Biochemist: The target is a DUF192 domain-containing protein from Bacillota: MKMLKAYKGDELLVEEVENANHFVRRFMGLMYRKNMAENHGLLLTPCDEIHTFGMRFAIDTVALDRDNRVLFIDPAVPPHKVRKKVKNARKILELNAGTAEKLGINVGDVLAFK

The starting design is an 82-residue minibinder: EVERFVRLFARQFAESGEELDEEQIDLLAEFFENDGPAGRRLAAYYSRSPNPRVRGAALEVLAAGPGDKRAALRRLIRALRQ

A model of the two together, with the target as the first chain:
């Protein structure tokens, strides 16, 4: 089982998070998918820089340090981009565009993946 | 953007250090075959490698016709791990 749940404190934020923890899965990510299901996410581990090549929809990216503290949020990244490396990032959580705001995820928040 | 993408691939691939099985090599080769600009830029990037196996494999990708490109990309990706 590779699906995790993402929390802020006791609040469930994302019900189904895939943990992409080897190179080919991280690199391929969400490529070629028509969409991502509501309440799903992709966690890239380790990762400090993302691309959206091969993507068919926009995503929010949430960069996390090694303690899962939110360092930076890049909303609605369109396909076919490479975004700058995020200093101190160790993981990046990918969500449907608009989800970070909808769930109230802010820089400084500490997330948990269980 | 394609040049930045290829540099990102090269950095993350080198940093991972993971062994790849044949299915994983095929998936990468398929991507770079299907995204023609990315595949050509990857080969151009590695054609300047100091490693002669990598350099030669990259030149084969650049020279390959449509039916030969996937196999040439597989050889390049394998060479990156040797």
């Amino acid at each position: 089982m590779k699906m995790l749940k993402a929390y802020k404190g006791d609040e469930l934020l994302v019900e189904e998070v895939e943990n992409a923890n080897h190179f080919v899965r991280r690199f391929m990510g969400l490529m070629y998918r028509k969409n991502m299901a509501e309440n799903h996410g992709l966690l890239l581990t380790p990762c400090d820089e993302i691309h959206t090549f091969g993507m068919r929809f926009a995503i929010d990216t949430v960069a996390l340090d090694r303690d899962n503290r939110v360092l930076f949020i890049d909303p609605a990244v369109p396909p076919h981009k490479v975004r700058k490396k995020v200093k101190n990032a160790r993981k990046i959580l990918e969500l449907n565009a608009g989800t970070a705001e909808k769930l109230g995820i802010n820089v400084g928040d500490v997330l948990a993946f269980k | 953007e394609v040049e930045r993408f290829v540099r990102l691939f090269a950095r993350q691939f080198a940093e991972s250090g993971e062994e790849l099985d044949e299915e994983q090599i095929d998936l990468l080769a398929e991507f770079f075959e299907n995204d023609g600009p990315a595949g050509r830029r990857l080969a151009a990037y590695y054609s300047r490698s100091p490693n002669p196996r990598v350099r030669g494999a990259a030149l084969e990708v650049l020279a390959a016709g449509p039916g030969d490109k996937r196999a040439a990309l597989r050889r390049l990706i394998r060479a990156l791990r040797q």

Where do they meet?

Structural biologist: The target offers a hydrophobic helical face, with F23, V24, F27 and M28, beside loops carrying M31, H51, F53, V82 and the acidic D48 and E49. Binder helix 1 spans both regions, while helix 2 lies mainly against the helical face. All structures and changes in binding here are computed, not measured.

Biochemist: Taking that design as the incumbent, what does L8->V/L28->F do?

Structural biologist: Predicted affinity falls. In helix 1, the shorter valine keeps target E49 but loses H51. In helix 2, phenylalanine adds target F23 and M28 to leucine's V24 and F27, yet that wider reach brings the pair no net benefit.

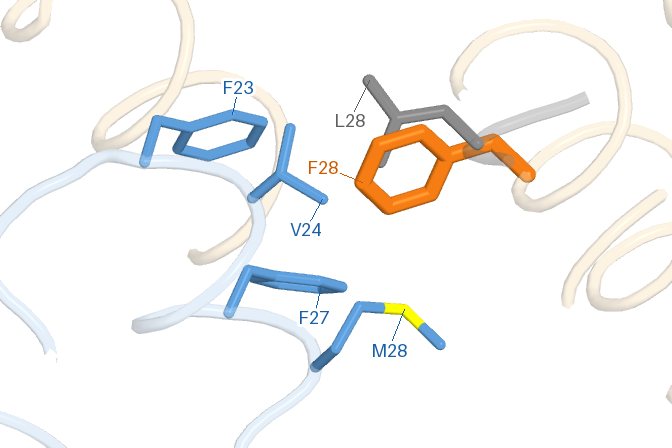
L28->F is shown with the old side chain gray, the new one orange, and target F23, V24, F27 and M28 blue. Each close-up shows one of several predicted models, with close polar atoms joined by dashes; the text goes by what most predictions agree on, which may be fewer bonds.

Biochemist: And F9->M/Q24->Y?

Structural biologist: This variant scores far below the incumbent. Binder F9 in helix 1 lay against target F23 and F27, and Q24 in helix 2 against target V24. The variant cannot be placed reliably, so its contacts are unknown.

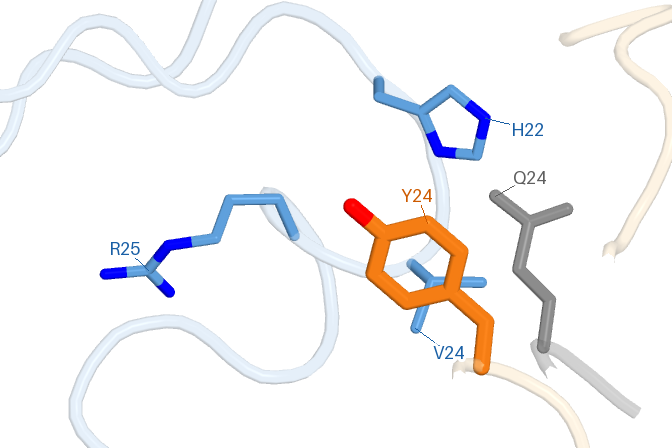
Q24->Y appears beside target H22, V24 and R25.

Biochemist: What about F5->Y/F13->W, in helix 1?

Structural biologist: Predicted affinity falls steeply. Tyrosine trades target V82 for M31, while tryptophan retains target F23. A hydroxyl may be unwelcome in position 5's largely hydrophobic surroundings, but the bulkier tryptophan could also be responsible.

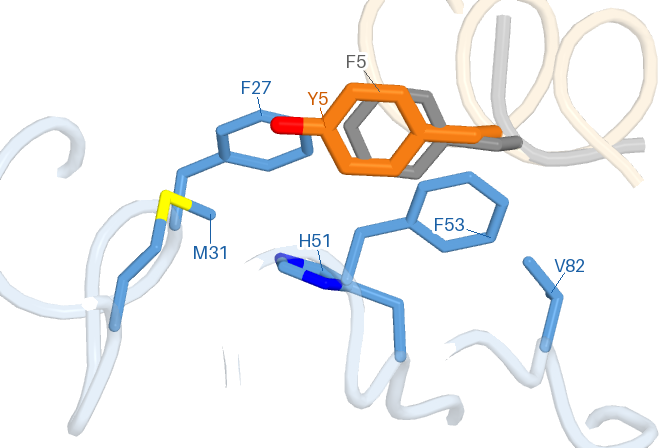
F5->Y sits among target F27, M31, H51, F53 and V82.

Biochemist: How does R11->Q/E18->D fare?

Structural biologist: It scores below the incumbent. Neutral glutamine gives up binder R11's salt bridges to target D48 and E49. In the loop after helix 1, aspartate keeps the hydrogen bond to target F23's backbone but loses the salt bridge to R26, probably through shorter reach.

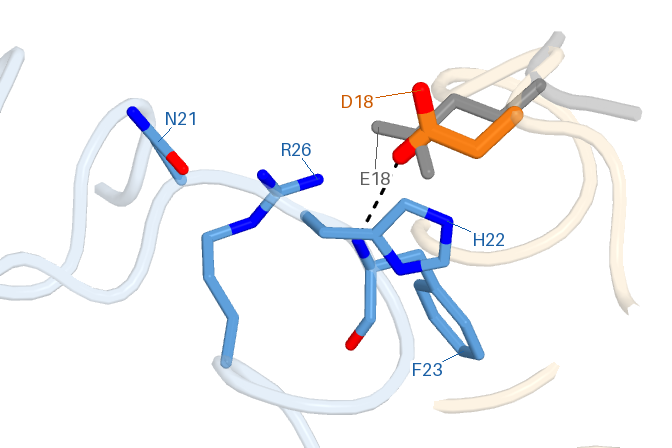
E18->D is drawn with target N21, H22, F23 and R26.

Biochemist: And R4->L/L8->H?

Structural biologist: Predicted affinity falls. Leucine retains target V82, and histidine adds a hydrogen bond to target E49. However, the binder's N-terminus loses contacts, including its hydrogen bond to target V82's backbone, which may outweigh that gain.

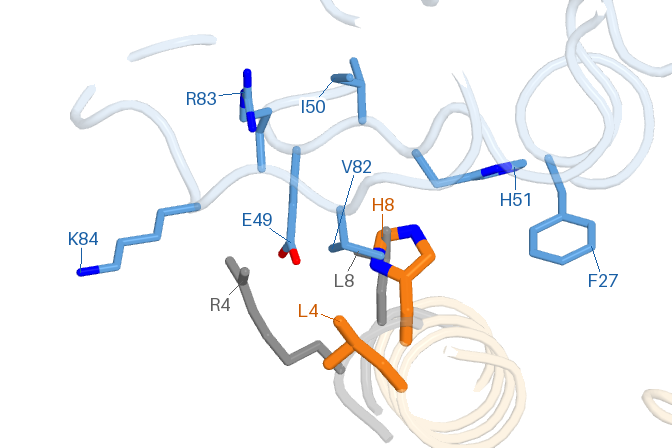
R4->L/L8->H appears with target residues including E49, H51 and V82.

Biochemist: What happens with R11->N/Q24->I?

Structural biologist: It scores far below the incumbent, with no dependable binding geometry. Asparagine removes the charge that paired with target D48 and E49, a plausible cost, though inseparable from placing isoleucine near target V24.

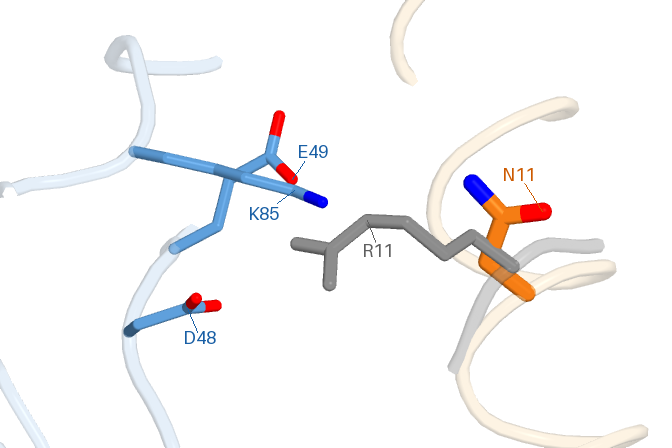
R11->N is shown with target D48, E49 and K85.

Biochemist: And E1->Q/F5->L?

Structural biologist: Predicted affinity rises, making this the incumbent. Glutamine keeps target F53, K81 and the hydrogen bond to V82's backbone. Leucine meets target F27, H51, F53 and V82, just as phenylalanine did. Binder F31 now reaches target F53, perhaps because leucine leaves more room, but neither mutation is isolated.

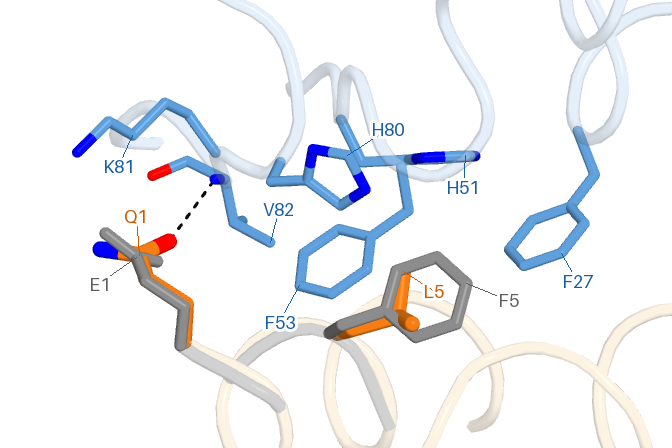
E1->Q/F5->L appears with target F27, H51, F53, H80, K81 and V82.

Biochemist: What does F13->Y/Q24->L do?

Structural biologist: It scores far below the new incumbent. Binder position 13 still touches target F23, and position 24 target V24, so the contacts don't explain the drop.

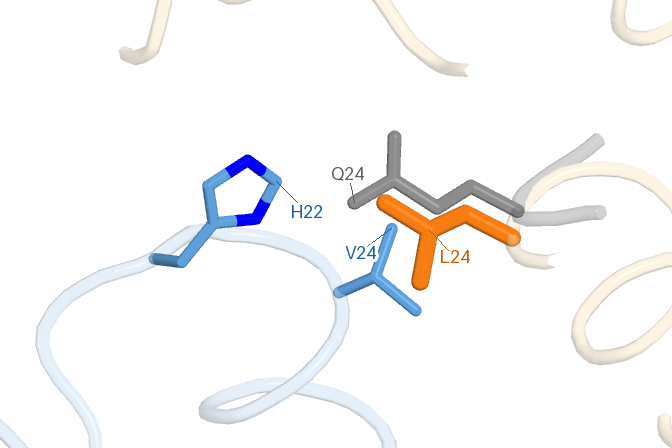
Q24->L is drawn beside target H22 and V24.

Biochemist: How about R4->H/L8->Y?

Structural biologist: Predicted affinity falls sharply. Tyrosine spreads onto target F27, I50 and V82 and hydrogen-bonds to E49's backbone. Histidine, however, lacks the bond that the incumbent's R4 makes to target V82's backbone, and binder Q1, V2 and Q12 lose contacts. The large ring may shift the helix.

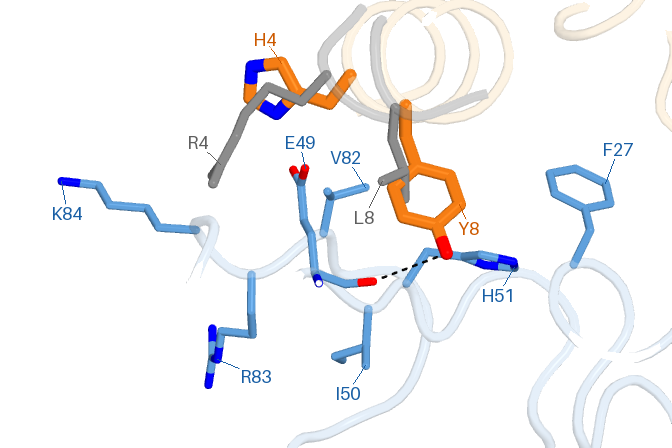
R4->H/L8->Y appears with target residues including F27, E49, I50, H51 and V82.

Biochemist: And Q24->G/R48->E?

Structural biologist: This scores above the incumbent and replaces it. Glycine only grazes target V24, which binder L27 now contacts, while binder L8 gains target F27 and I50. Removing the side chain may let the binder settle closer. Binder position 48, in helix 3, has no persistent target contact either way, but its charge reversal could contribute.

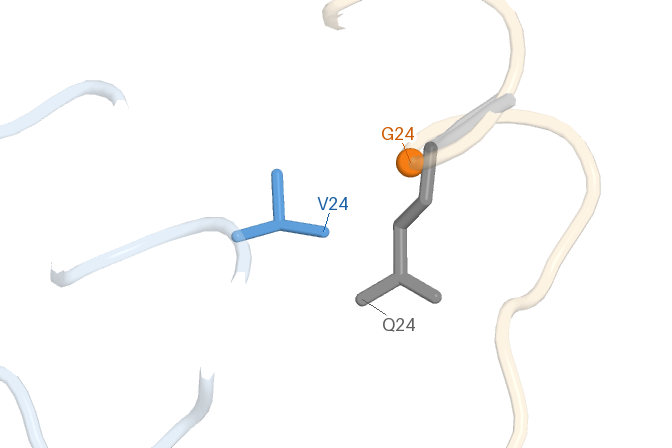
Q24->G is shown beside target V24.

Biochemist: What about Q12->I/F31->V?

Structural biologist: Predicted affinity falls a long way, and no trustworthy complex emerges. Isoleucine's side chain cannot reproduce binder Q12's hydrogen bond to target E49's backbone. In helix 2, valine is probably too short to span target F27, M31 and F53 as phenylalanine did.

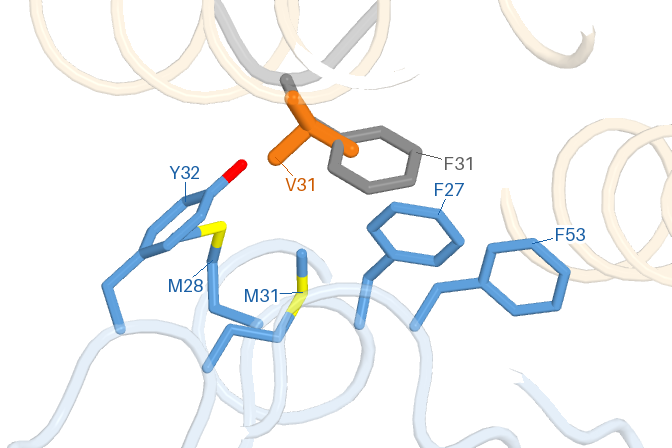
F31->V appears with target F27, M28, M31, Y32 and F53.

Biochemist: And L8->I/F31->I?

Structural biologist: The variant scores far below the incumbent. Binder I8 picks up target V82 but loses F27, I50 and H51, while binder I31 trades target F53 for M28 and Y32. Both remain hydrophobic, suggesting that shape matters too.

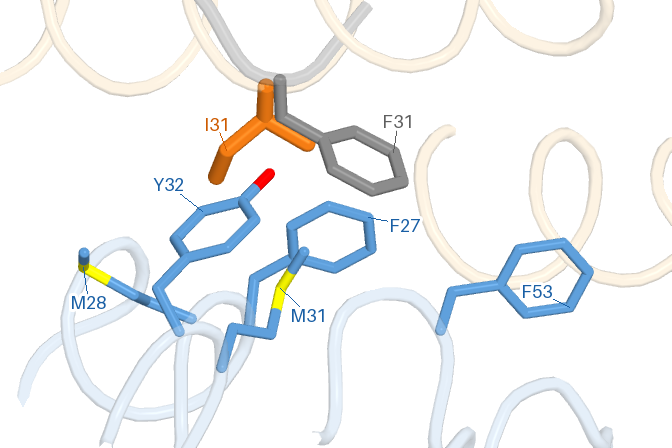
F31->I sits among target F27, M28, M31, Y32 and F53.

Biochemist: How does L59->Q/G65->E fare?

Structural biologist: Predicted affinity rises, and both mutations carry forward. Neither binder position, 59 in helix 4 or 65 in a loop, consistently touches the target before or after. Both become more polar, but the contacts offer no explanation.

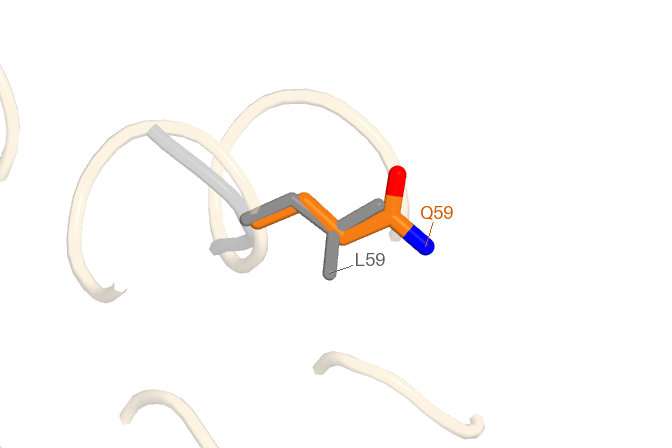
L59->Q is shown with no target residue near enough to draw.

Biochemist: And L5->E/L8->A?

Structural biologist: That scores far below the incumbent, and its placement is uncertain. Both leucines nestled against target F27 and H51. Glutamate would bring a charge into that sheltered patch, and alanine would probably leave a gap.

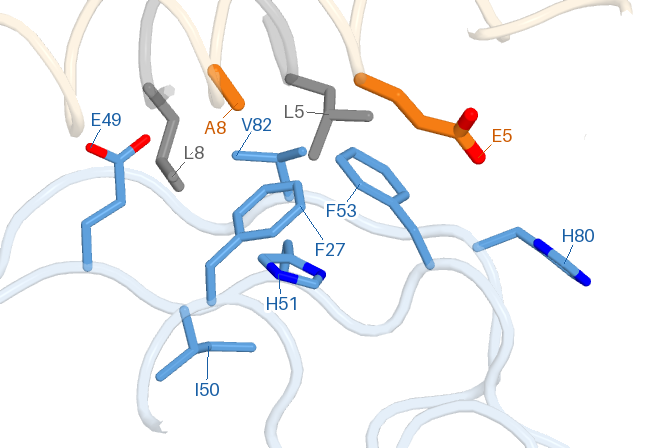
L5->E/L8->A appears with target residues including F27, I50, H51, F53 and V82.

Biochemist: What does F9->I/S16->M do?

Structural biologist: Predicted affinity falls heavily. Isoleucine keeps target F27 but loses F23, which methionine touches as serine did. Binder Q12's hydrogen bond and E18's salt bridge also vanish, suggesting a disturbance beyond the mutated positions.

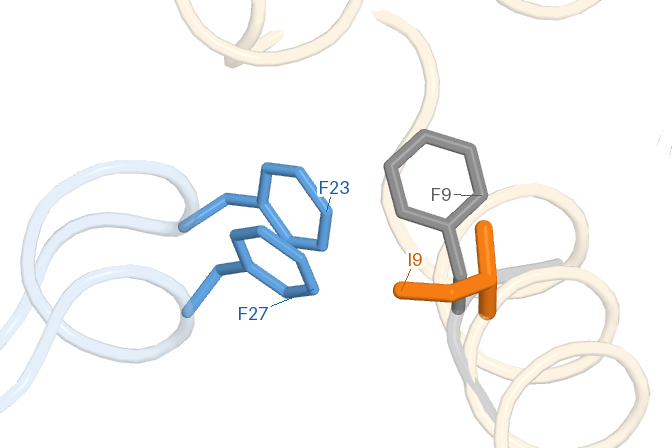
F9->I is drawn with target F23 and F27.

Biochemist: And L8->F/R11->S?

Structural biologist: It scores far below the incumbent. Phenylalanine loses target I50, serine forfeits the salt bridges to target D48 and E49, and binder Q12 loses its hydrogen bond. As with the earlier replacements of binder R11, the missing charge is a likely contributor.

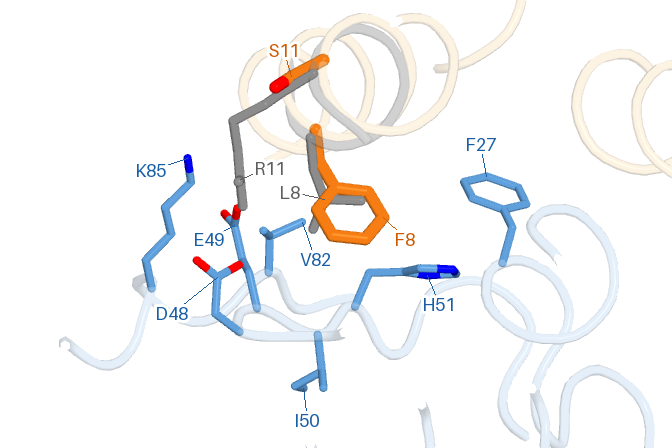
L8->F/R11->S appears with target residues including F27, D48, E49, I50 and H51.

Biochemist: What about F9->Y/F31->L?

Structural biologist: There is a large fall in predicted affinity. Tyrosine retains target F23 and F27. Leucine gains target M28 and a backbone hydrogen bond to Y32 but loses F53, and binder L8 slips off target I50. Either the altered packing or the added hydroxyl could be costly.

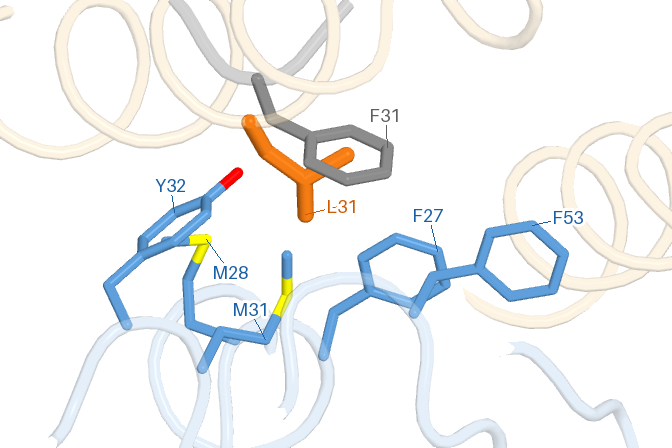
F31->L is shown with target F27, M28, M31, Y32 and F53.

Biochemist: And L20->K/F31->Y?

Structural biologist: This scores far below the incumbent. In the loop, lysine loses leucine's faint touch on target V24. Tyrosine keeps target F27 and M31 but not F53, and binder L8 loses target F27 and I50. An aromatic ring alone may not suffice at position 31.

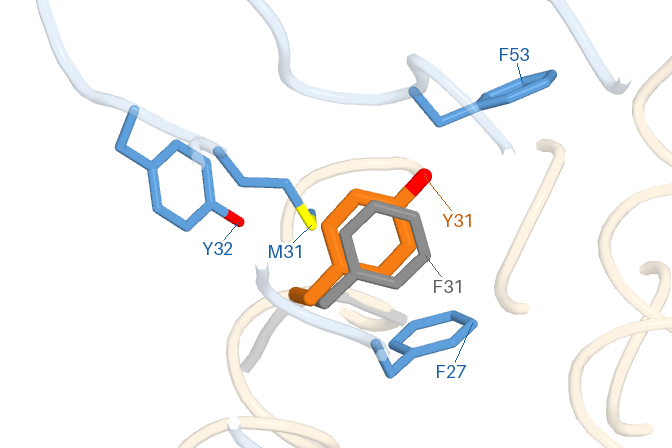
F31->Y appears beside target F27, M31, Y32 and F53.

Biochemist: How does L8->N/F9->W fare?

Structural biologist: Predicted affinity falls steeply. Asparagine hydrogen-bonds to target E49 but abandons F27, I50 and H51, and binder Q12 loses its own bond. Tryptophan reaches only the same target F23 and F27. A polar contact seems a poor exchange for leucine's packing.

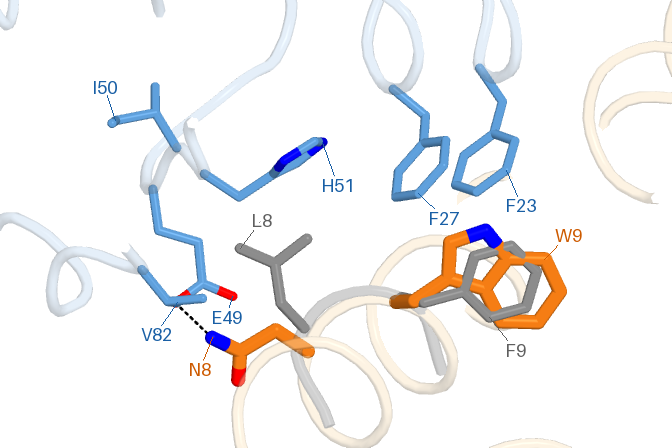
L8->N/F9->W is drawn with target F23, F27, E49, I50, H51 and V82.

Biochemist: Which design is best overall?

Structural biologist: The one carrying E1->Q/F5->L/Q24->G/R48->E/L59->Q/G65->E, which scores far above the start and has a confidently predicted interface: QVERLVRLFARQFAESGEELDEEGIDLLAEFFENDGPAGRRLAAYYSESPNPRVRGAAQEVLAAEPGDKRAALRRLIRALRQ

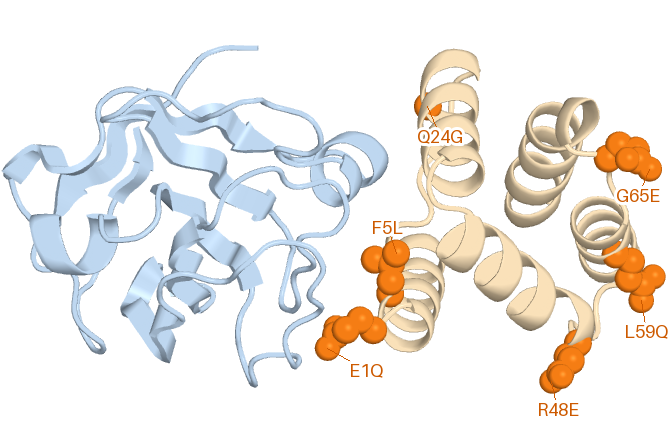
The final complex shows the target pale blue, the binder pale orange, and side chains that differ from the start as orange spheres.

Biochemist: What does this target want from a binder?

Structural biologist: Mutations came in pairs, so individual preferences are inferences. The predictions favor a closely fitted hydrophobic center: leucines at binder positions 5 and 8 against target F27 and H51, phenylalanines at 9 and 13 against target F23, and phenylalanine at 31 bridging target F27, M31 and F53.

Around it, they favor long charged side chains, with binder R11 facing target D48 and E49, and binder E18 facing target R26. Binder Q1, R4 and Q12 supply hydrogen bonds to the target's backbone, and glycine appears to suit binder position 24.

On the binder, they argue against bulky hydrophobic residues at 24, a hydroxyl or charge at 5, neutralizing R11, and even conservative replacements of L8, F9 or F31.